Biochemist: The target is a bacterial restriction endonuclease type IV Mrr domain-containing protein: MEERSVLHPNQFQVNEAWIAFKLNDRPIRTEQDGDFDFIALMDTASCFILSSASVPAHGAEPTEMESRRLLQQGQERKKQLPKTLLVPSGQPAQFLAAAARRKGIEVVCVEENQLLIFIGEAREGFRERFGSGDAR

The starting binder is a nanobody: ELQLVESGGGLVQAGGSLTVSCAASGFTFSMRTMGWSRQAPGKERELVAAILPDGSTKYADTVKGRFTISRDNAKNTLYLQMNSLKPEDTAMYYCAKGDNFRPDGFAYWGQGTQVTVSG

The predicted pose of the binder on its target:
């Protein structure tokens, strides 16, 4: 049996922890402004995407200003900040981590495959919206 | 194109049982959280059950122990088995698809299926 635990929304209360992750599987291509990735914040308990920022596709991370905005927008949506920010290992997030720590948020790196339920479903949903219509 | 089609509703006596179904298409069913919500006349829609891609489930307190959500990923079909039905369970039942971009976590596409429980 596998020893690694996959994290599950049922393990969290709302605003206990947020996840910062790359929402798109492949870069969003544009004609004039270059290609982008989206970095999203998600509340673990609800799986609601609270905020996002676009970054250049070459593995860039949010700038210091973008990181502050990501957290502020999440705070506006949920009226508070989380206790913990989870970040997949191997995802550059030094400015976001620093911004979170300055606000008293504990930053915890976890293996991406522990976040499969959150990230996999969110990426599939993003892919659907990129190529399909909205629900009524 | 995305579709959710509910069926199996009907009239049943209190204490009885009924299964409602939802046929899904237009998305990767096995990767989505799915759920059932209900709405009685004059009331807000409420989520009664959810099932995640890993098969784990959640239930509203009002239906725990009486309702069972399940899915058949090979048939792209979601089920709700309802036992020990009460008149309070009378509602339109809606299939719900997980949606990370909605604050309540679900989107609705179908017309629902009516369940009416007579005492």
């Amino acid at each position: 049996m596998e020893e690694r635990s996959v994290l599950h929304p049922n393990q969290f209360q709302v605003n206990e922890a947020w996840i910062a992750f790359k929402l798109n599987d492949r870069p969003i291509r544009t004609e004039q402004d270059g290609d982008f990735d989206f970095i999203a914040l998600m509340d673990t308990a609800s799986c609601f995407i609270l905020s996002s920022a676009s970054v250049p596709a070459h593995g860039a991370e949010p700038t210091e200003m973008e990181s502050r905005r990501l957290l502020q927008q999440g705070q506006e949506r949920k009226k508070q900040l989380p206790k913990t920010l989870l970040v997949p290992s191997g995802q550059p997030a030094q400015f976001l981590a620093a911004a979170a720590r300055r606000k008293g948020i504990e930053v915890v790196c976890v293996e991406e495959n522990q976040l499969l339920i959150f990230i996999g479903e969110a990426r599939e949903g993003f892919r659907e919206r990129f190529g399909s219509g909205d629900a009524r | 194109e995305l579709q959710l089609v509910e069926s199996g509703g009907g009239l049943v006596q209190a204490g009885g049982s009924l299964t409602v179904s939802c046929a899904a298409s237009g998305f990767t069913f096995s990767m989505r959280t799915m759920g059932w919500s209900r709405q009685a006349p004059g009331k807000e829609r409420e989520l009664v059950a959810a099932i995640l891609p890993d098969g784990s489930t959640k239930y509203a307190d009002t239906v725990k122990g009486r309702f069972t959500i399940s899915r058949d990923n090979a048939k792209n079909t979601l089920y709700l088995q309802m036992n020990s039905l009460k008149p309070e369970d009378t509602a339109m039942y809606y299939c719900a698809k997980g949606d990370n971009f909605r604050p309540d976590g679900f989107a609705y596409w179908g017309q629902g299926t009516q369940v009416t429980v007579s005492g």

Structural biologist: All structures and binding effects here are computed predictions, not measurements.

Biochemist: Would the T28V+K58E mutant be a stronger or a weaker candidate for binding?

Structural biologist: Much weaker, the predictions say. In the parent, binder Thr28 hydrogen-bonds to target Glu124, and binder Lys58 rests against target Asn10. Valine cannot form that bond, and glutamate reverses lysine's charge. The mutant cannot be placed reliably, so its contacts are unknown.

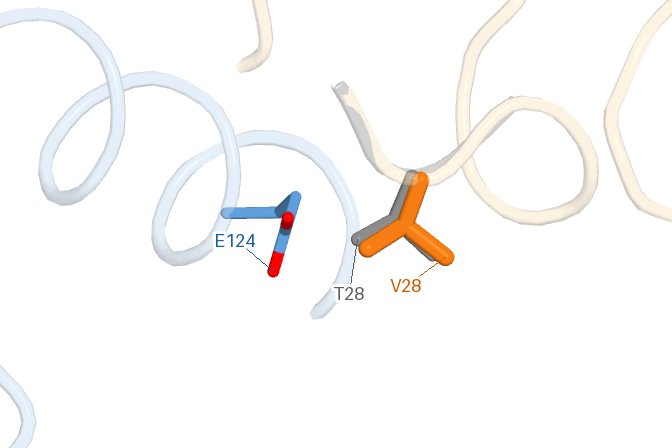
T28V overlaid on the parent's pose near target Glu124, with the old side chain gray, the new one orange and the target's residues blue. These views use one predicted model apiece and draw its polar contacts as dashes; the description keeps to bonds found in a majority of the models.

Biochemist: If T33Y+K58T were the only difference from the parent, would binding remain the same?

Structural biologist: No, it is predicted to decrease. Binder Tyr33 meets target Cys47 and keeps the backbone hydrogen bond to target Glu121, but loses threonine's side-chain bond there. Binder Thr58 only grazes target Asn10. Either loss could matter.

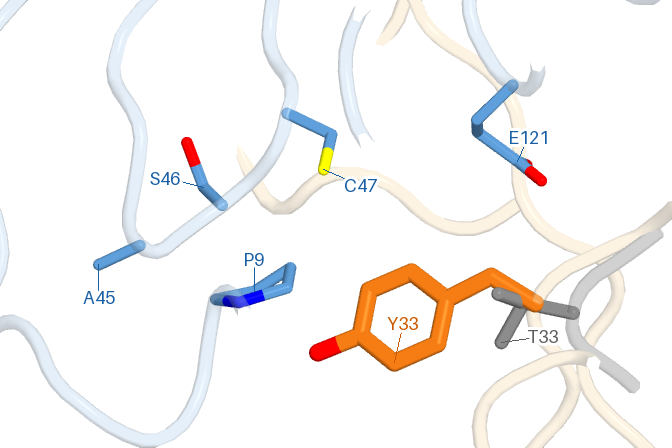
T33Y with target Pro9, Cys47 and Glu121.

Biochemist: Is S56T+N100P an improvement or a regression?

Structural biologist: A large predicted regression, with no dependable pose. The parent's Ser56 hydrogen-bonds to target His8, and its Asn100 to the backbones of target Cys47 and Ile49. Proline lacks a backbone NH and restricts the loop, so it may disrupt that pairing.

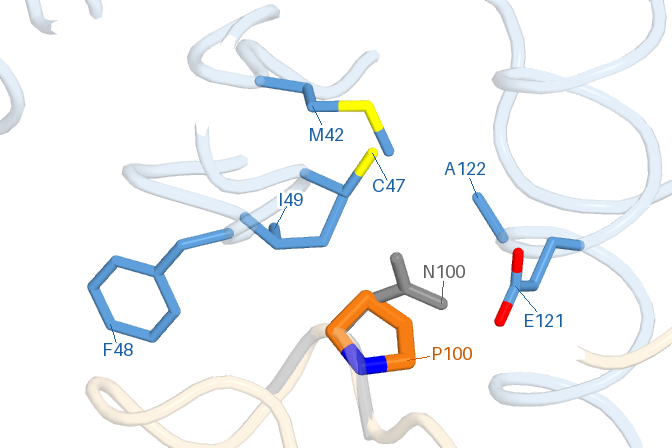
N100P with target Cys47, Phe48 and Ile49.

Biochemist: Would N100M+P103L make a stronger or a weaker candidate?

Structural biologist: Far weaker, by prediction. Methionine removes the binder's amide that bonds to target Cys47, while leucine replaces a rigid proline lying against target Phe48. The CDR3 loop may lose its shape, but the pose is too uncertain to tell.

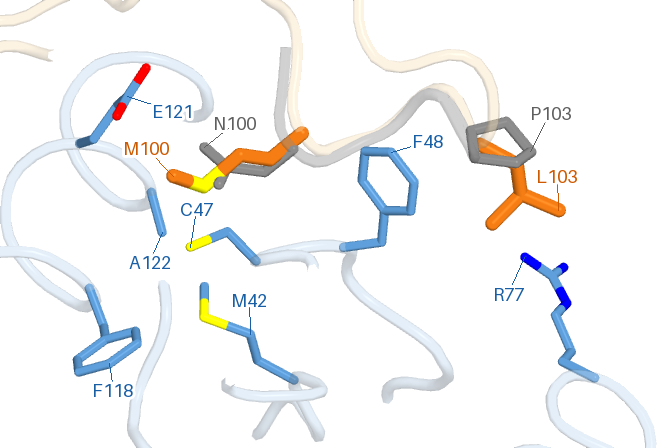
N100M+P103L with target Met42, Cys47 and Phe48.

Biochemist: With only N100H+F101W changed, would binding stay the same?

Structural biologist: No, predicted binding rises greatly, and this becomes the parent. Binder His100 keeps the backbone pairing with target Ile49, trades the hydrogen bond to target Cys47 for packing, and reaches target Glu121. Binder Trp101 exchanges target Leu23 for Gly125 while retaining target Ile49, Phe126 and Arg129. Binder Arg32 also gains a salt bridge to target Glu128. The bigger side chains probably fill this largely nonpolar patch better, though their contributions cannot be separated.

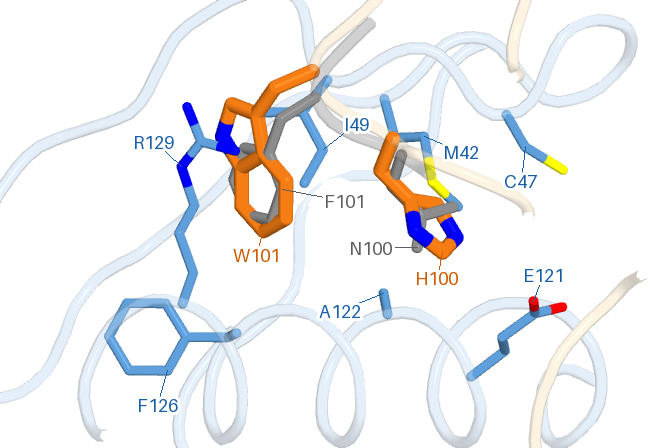
N100H+F101W with target Cys47, Ile49, Glu121, Phe126 and Arg129.

Biochemist: Is T33R+L52Y an improvement or a regression over that parent?

Structural biologist: A predicted improvement, and both mutations are carried forward. Binder Arg33 keeps the backbone bond to target Glu121, replaces threonine's side-chain bond with a salt bridge, and lies against target Cys47. Binder Tyr52 settles against target Pro9 and Ile117, where leucine hardly reached the surface. Charge pairing and fuller packing may both help.

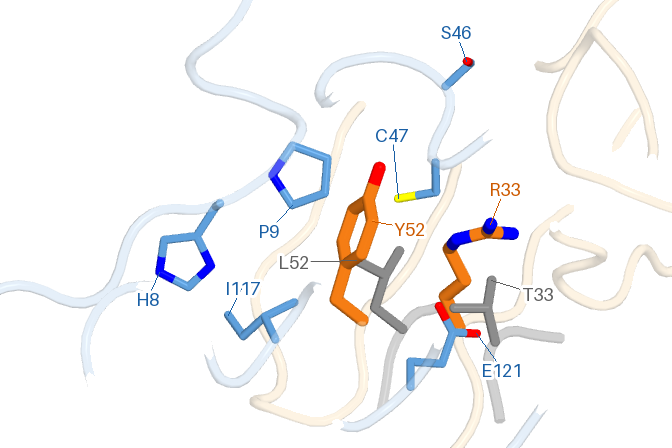
T33R+L52Y with target Pro9, Cys47, Ile117 and Glu121.

Biochemist: Would M31L+R102E be stronger or weaker?

Structural biologist: Neither; it is modelled as about equivalent, so the parent stays. Binder Leu31 touches target Glu124 as methionine did. Binder position 102 only skims target Phe48 with either charge, which may explain its tolerance.

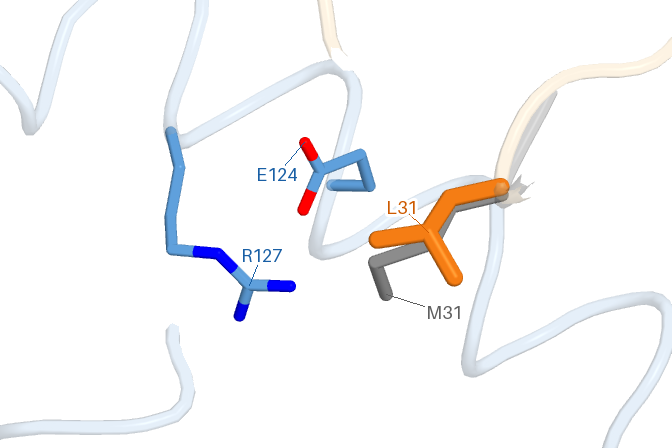
M31L with target Glu124 and Arg127.

Biochemist: Would K97R+W101Y leave binding unchanged?

Structural biologist: No, it is expected to fall. Binder Arg97 preserves lysine's salt bridge to target Glu128. Binder Tyr101 holds target Ile49, Arg129 and Phe130 but loses Gly125 and Phe126, suggesting that a single ring covers too little.

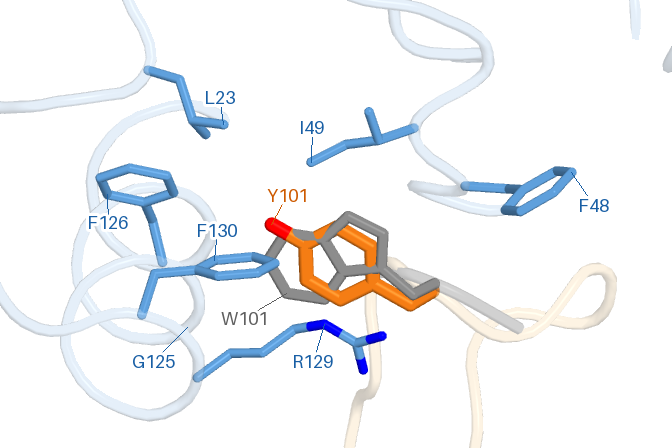
W101Y with target Ile49, Gly125, Phe126, Arg129 and Phe130.

Biochemist: Is F27T+Y52V a step forward or back?

Structural biologist: A long step back in predicted binding. Binder Val52 merely brushes target His8 and Pro9, giving up tyrosine's packing on target Pro9 and Ile117. Binder Phe27 scarcely touched target Glu128, and threonine makes no steady contact, but losing the ring might unsettle CDR1: binder Met31 and Arg32 both stop packing against target Glu124.

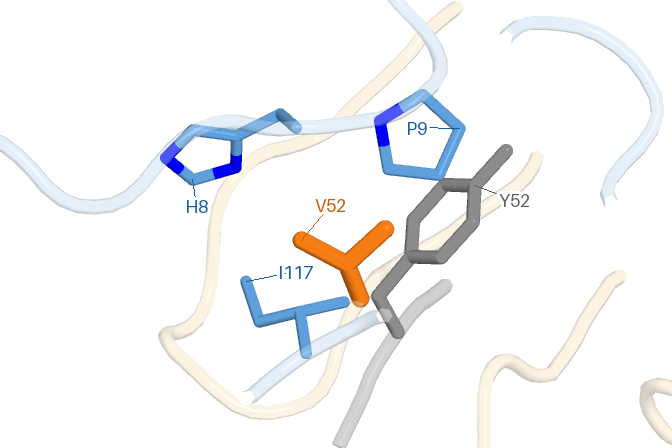
Y52V with target His8, Pro9 and Ile117.

Biochemist: Would R33T+W101F be a stronger or a weaker candidate?

Structural biologist: Much weaker, as computed. Both mutations restore starting residues. Binder Thr33 hydrogen-bonds to target Glu121 without the salt bridge, and binder Phe101 keeps only target Ile49 and Arg129. Both losses plausibly contribute.

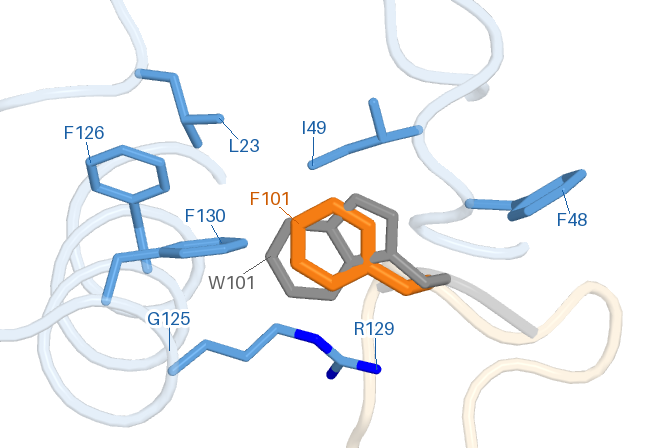
W101F with target Ile49, Phe126, Arg129 and Phe130.

Biochemist: If W101L+R102Y were the only difference, would binding hold steady?

Structural biologist: No, predicted binding drops sharply. Of tryptophan's partners, binder Leu101 retains just target Arg129, while binder Tyr102 stays as marginal to target Phe48 as arginine was. Hydrophobicity without a broad ring seems insufficient at 101.

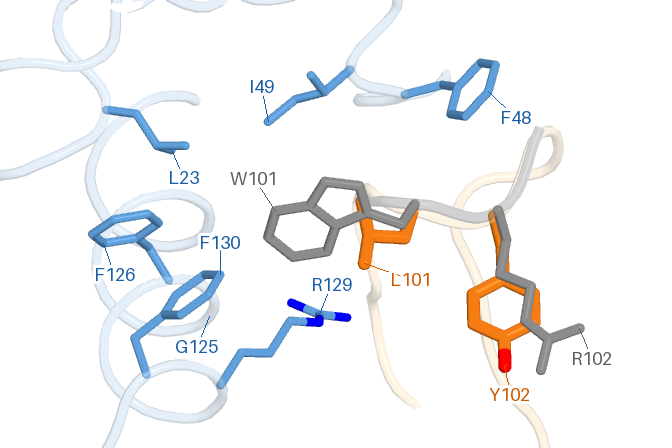
W101L+R102Y with target Phe48, Ile49, Phe126 and Arg129.

Biochemist: Is R32S+R102P an improvement or a regression?

Structural biologist: A severe predicted regression, without a trustworthy pose. The parent's Arg32 forms salt bridges with target Glu121 and Glu128, which short, neutral serine cannot replace. Binder Arg102 makes little contact, but proline there could also distort CDR3.

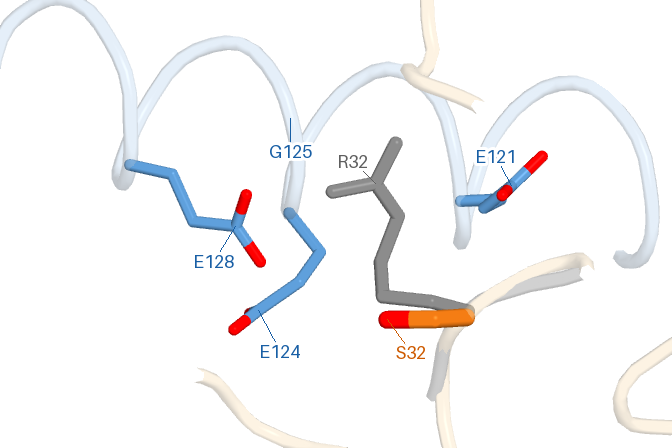
R32S overlaid on the parent's pose, with target Glu121, Glu124 and Glu128.

Biochemist: Would D54S+W101F bind more strongly or more weakly?

Structural biologist: Far more weakly, the predictions suggest. The parent's Asp54 hydrogen-bonds to target His8 and leans on target Ile117. Shortening it while shrinking binder Trp101 may loosen CDR2 and CDR3 together, though no reliable pose shows this.

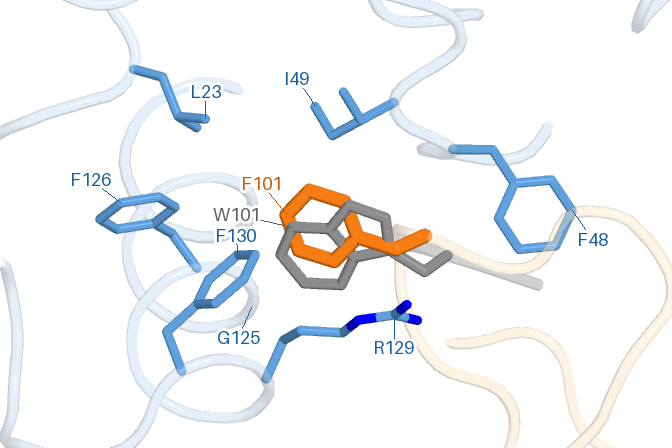
W101F with target Ile49, Gly125, Phe126 and Arg129.

Biochemist: With F27Y+T57I, would binding remain the same?

Structural biologist: Yes, it is predicted to stay about the same, and the parent is kept. Binder Tyr27 remains aromatic and only just reaches target Glu128. Binder Ile57 loses threonine's backbone hydrogen bond to target Asn10, apparently at little cost.

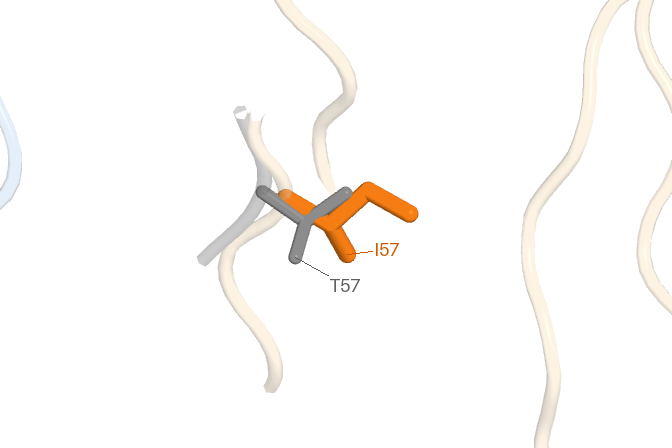
T57I, with no target residue close enough to be drawn.

Biochemist: Is S56N+R102S a gain or a loss?

Structural biologist: Neither; predicted binding is on par, so the parent stands. Binder Asn56 still touches target His8 but lacks serine's hydrogen bond. Binder Ser102, like arginine, hardly meets target Phe48.

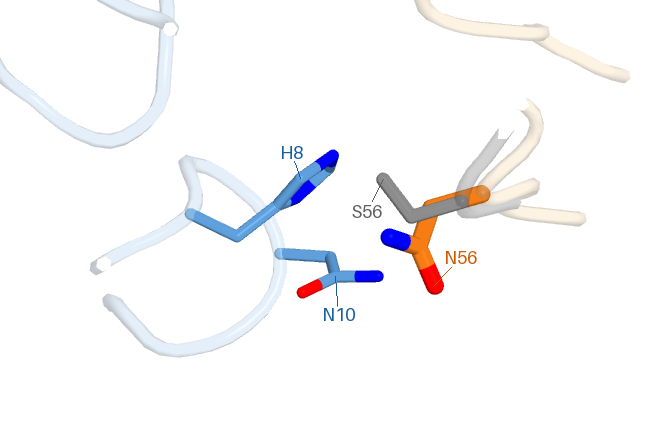
S56N with target His8 and Asn10.

Biochemist: Would S56T+R102S be stronger or weaker?

Structural biologist: Neither; it is computed as roughly equivalent and is not adopted. Binder Thr56 also rests on target His8 without the hydrogen bond, suggesting that bond is dispensable, and binder Ser102 stays peripheral. This hints that proline was the trouble in S56T+N100P, although the parent differed.

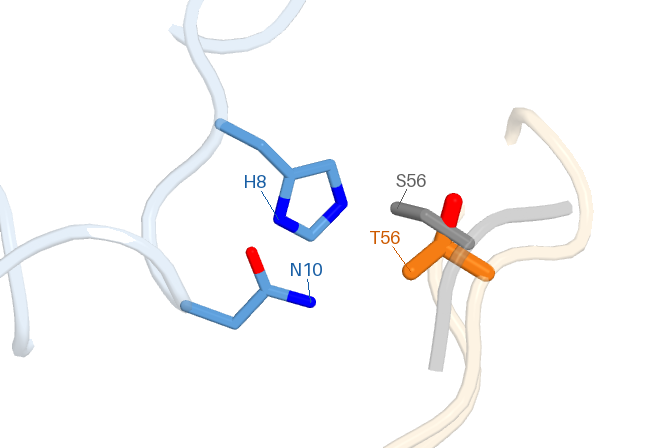
S56T with target His8 and Asn10.

Biochemist: Which design comes out best overall?

Structural biologist: The one carrying T33R+L52Y+N100H+F101W, predicted to bind far better than the start, with a confidently modelled interface: ELQLVESGGGLVQAGGSLTVSCAASGFTFSMRRMGWSRQAPGKERELVAAIYPDGSTKYADTVKGRFTISRDNAKNTLYLQMNSLKPEDTAMYYCAKGDHWRPDGFAYWGQGTQVTVSG

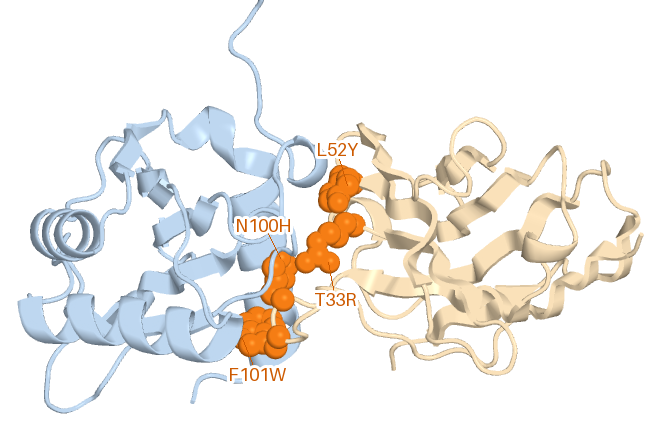
The final complex, with the target pale blue, the binder pale orange and the side chains that differ from the start as orange spheres.

Biochemist: What does this target want from a binder?

Structural biologist: The predictions favor positive side chains at binder positions 32, 33 and 97, facing Glu121 and Glu128 on the target's helix. They favor tryptophan at binder 101, spanning target Ile49, Gly125, Phe126, Arg129 and Phe130. Histidine suits binder 100, pairing backbones with target Ile49, and tyrosine suits binder 52, against target Pro9 and Ile117. Because the mutations come in pairs, these individual roles are inferences.

On the binder, positions 31, 56, 57 and 102 appear more forgiving. The predictions argue against shrinking Trp101 or Tyr52, removing the charge of Arg32 or Arg33, and introducing proline at 100 or 102.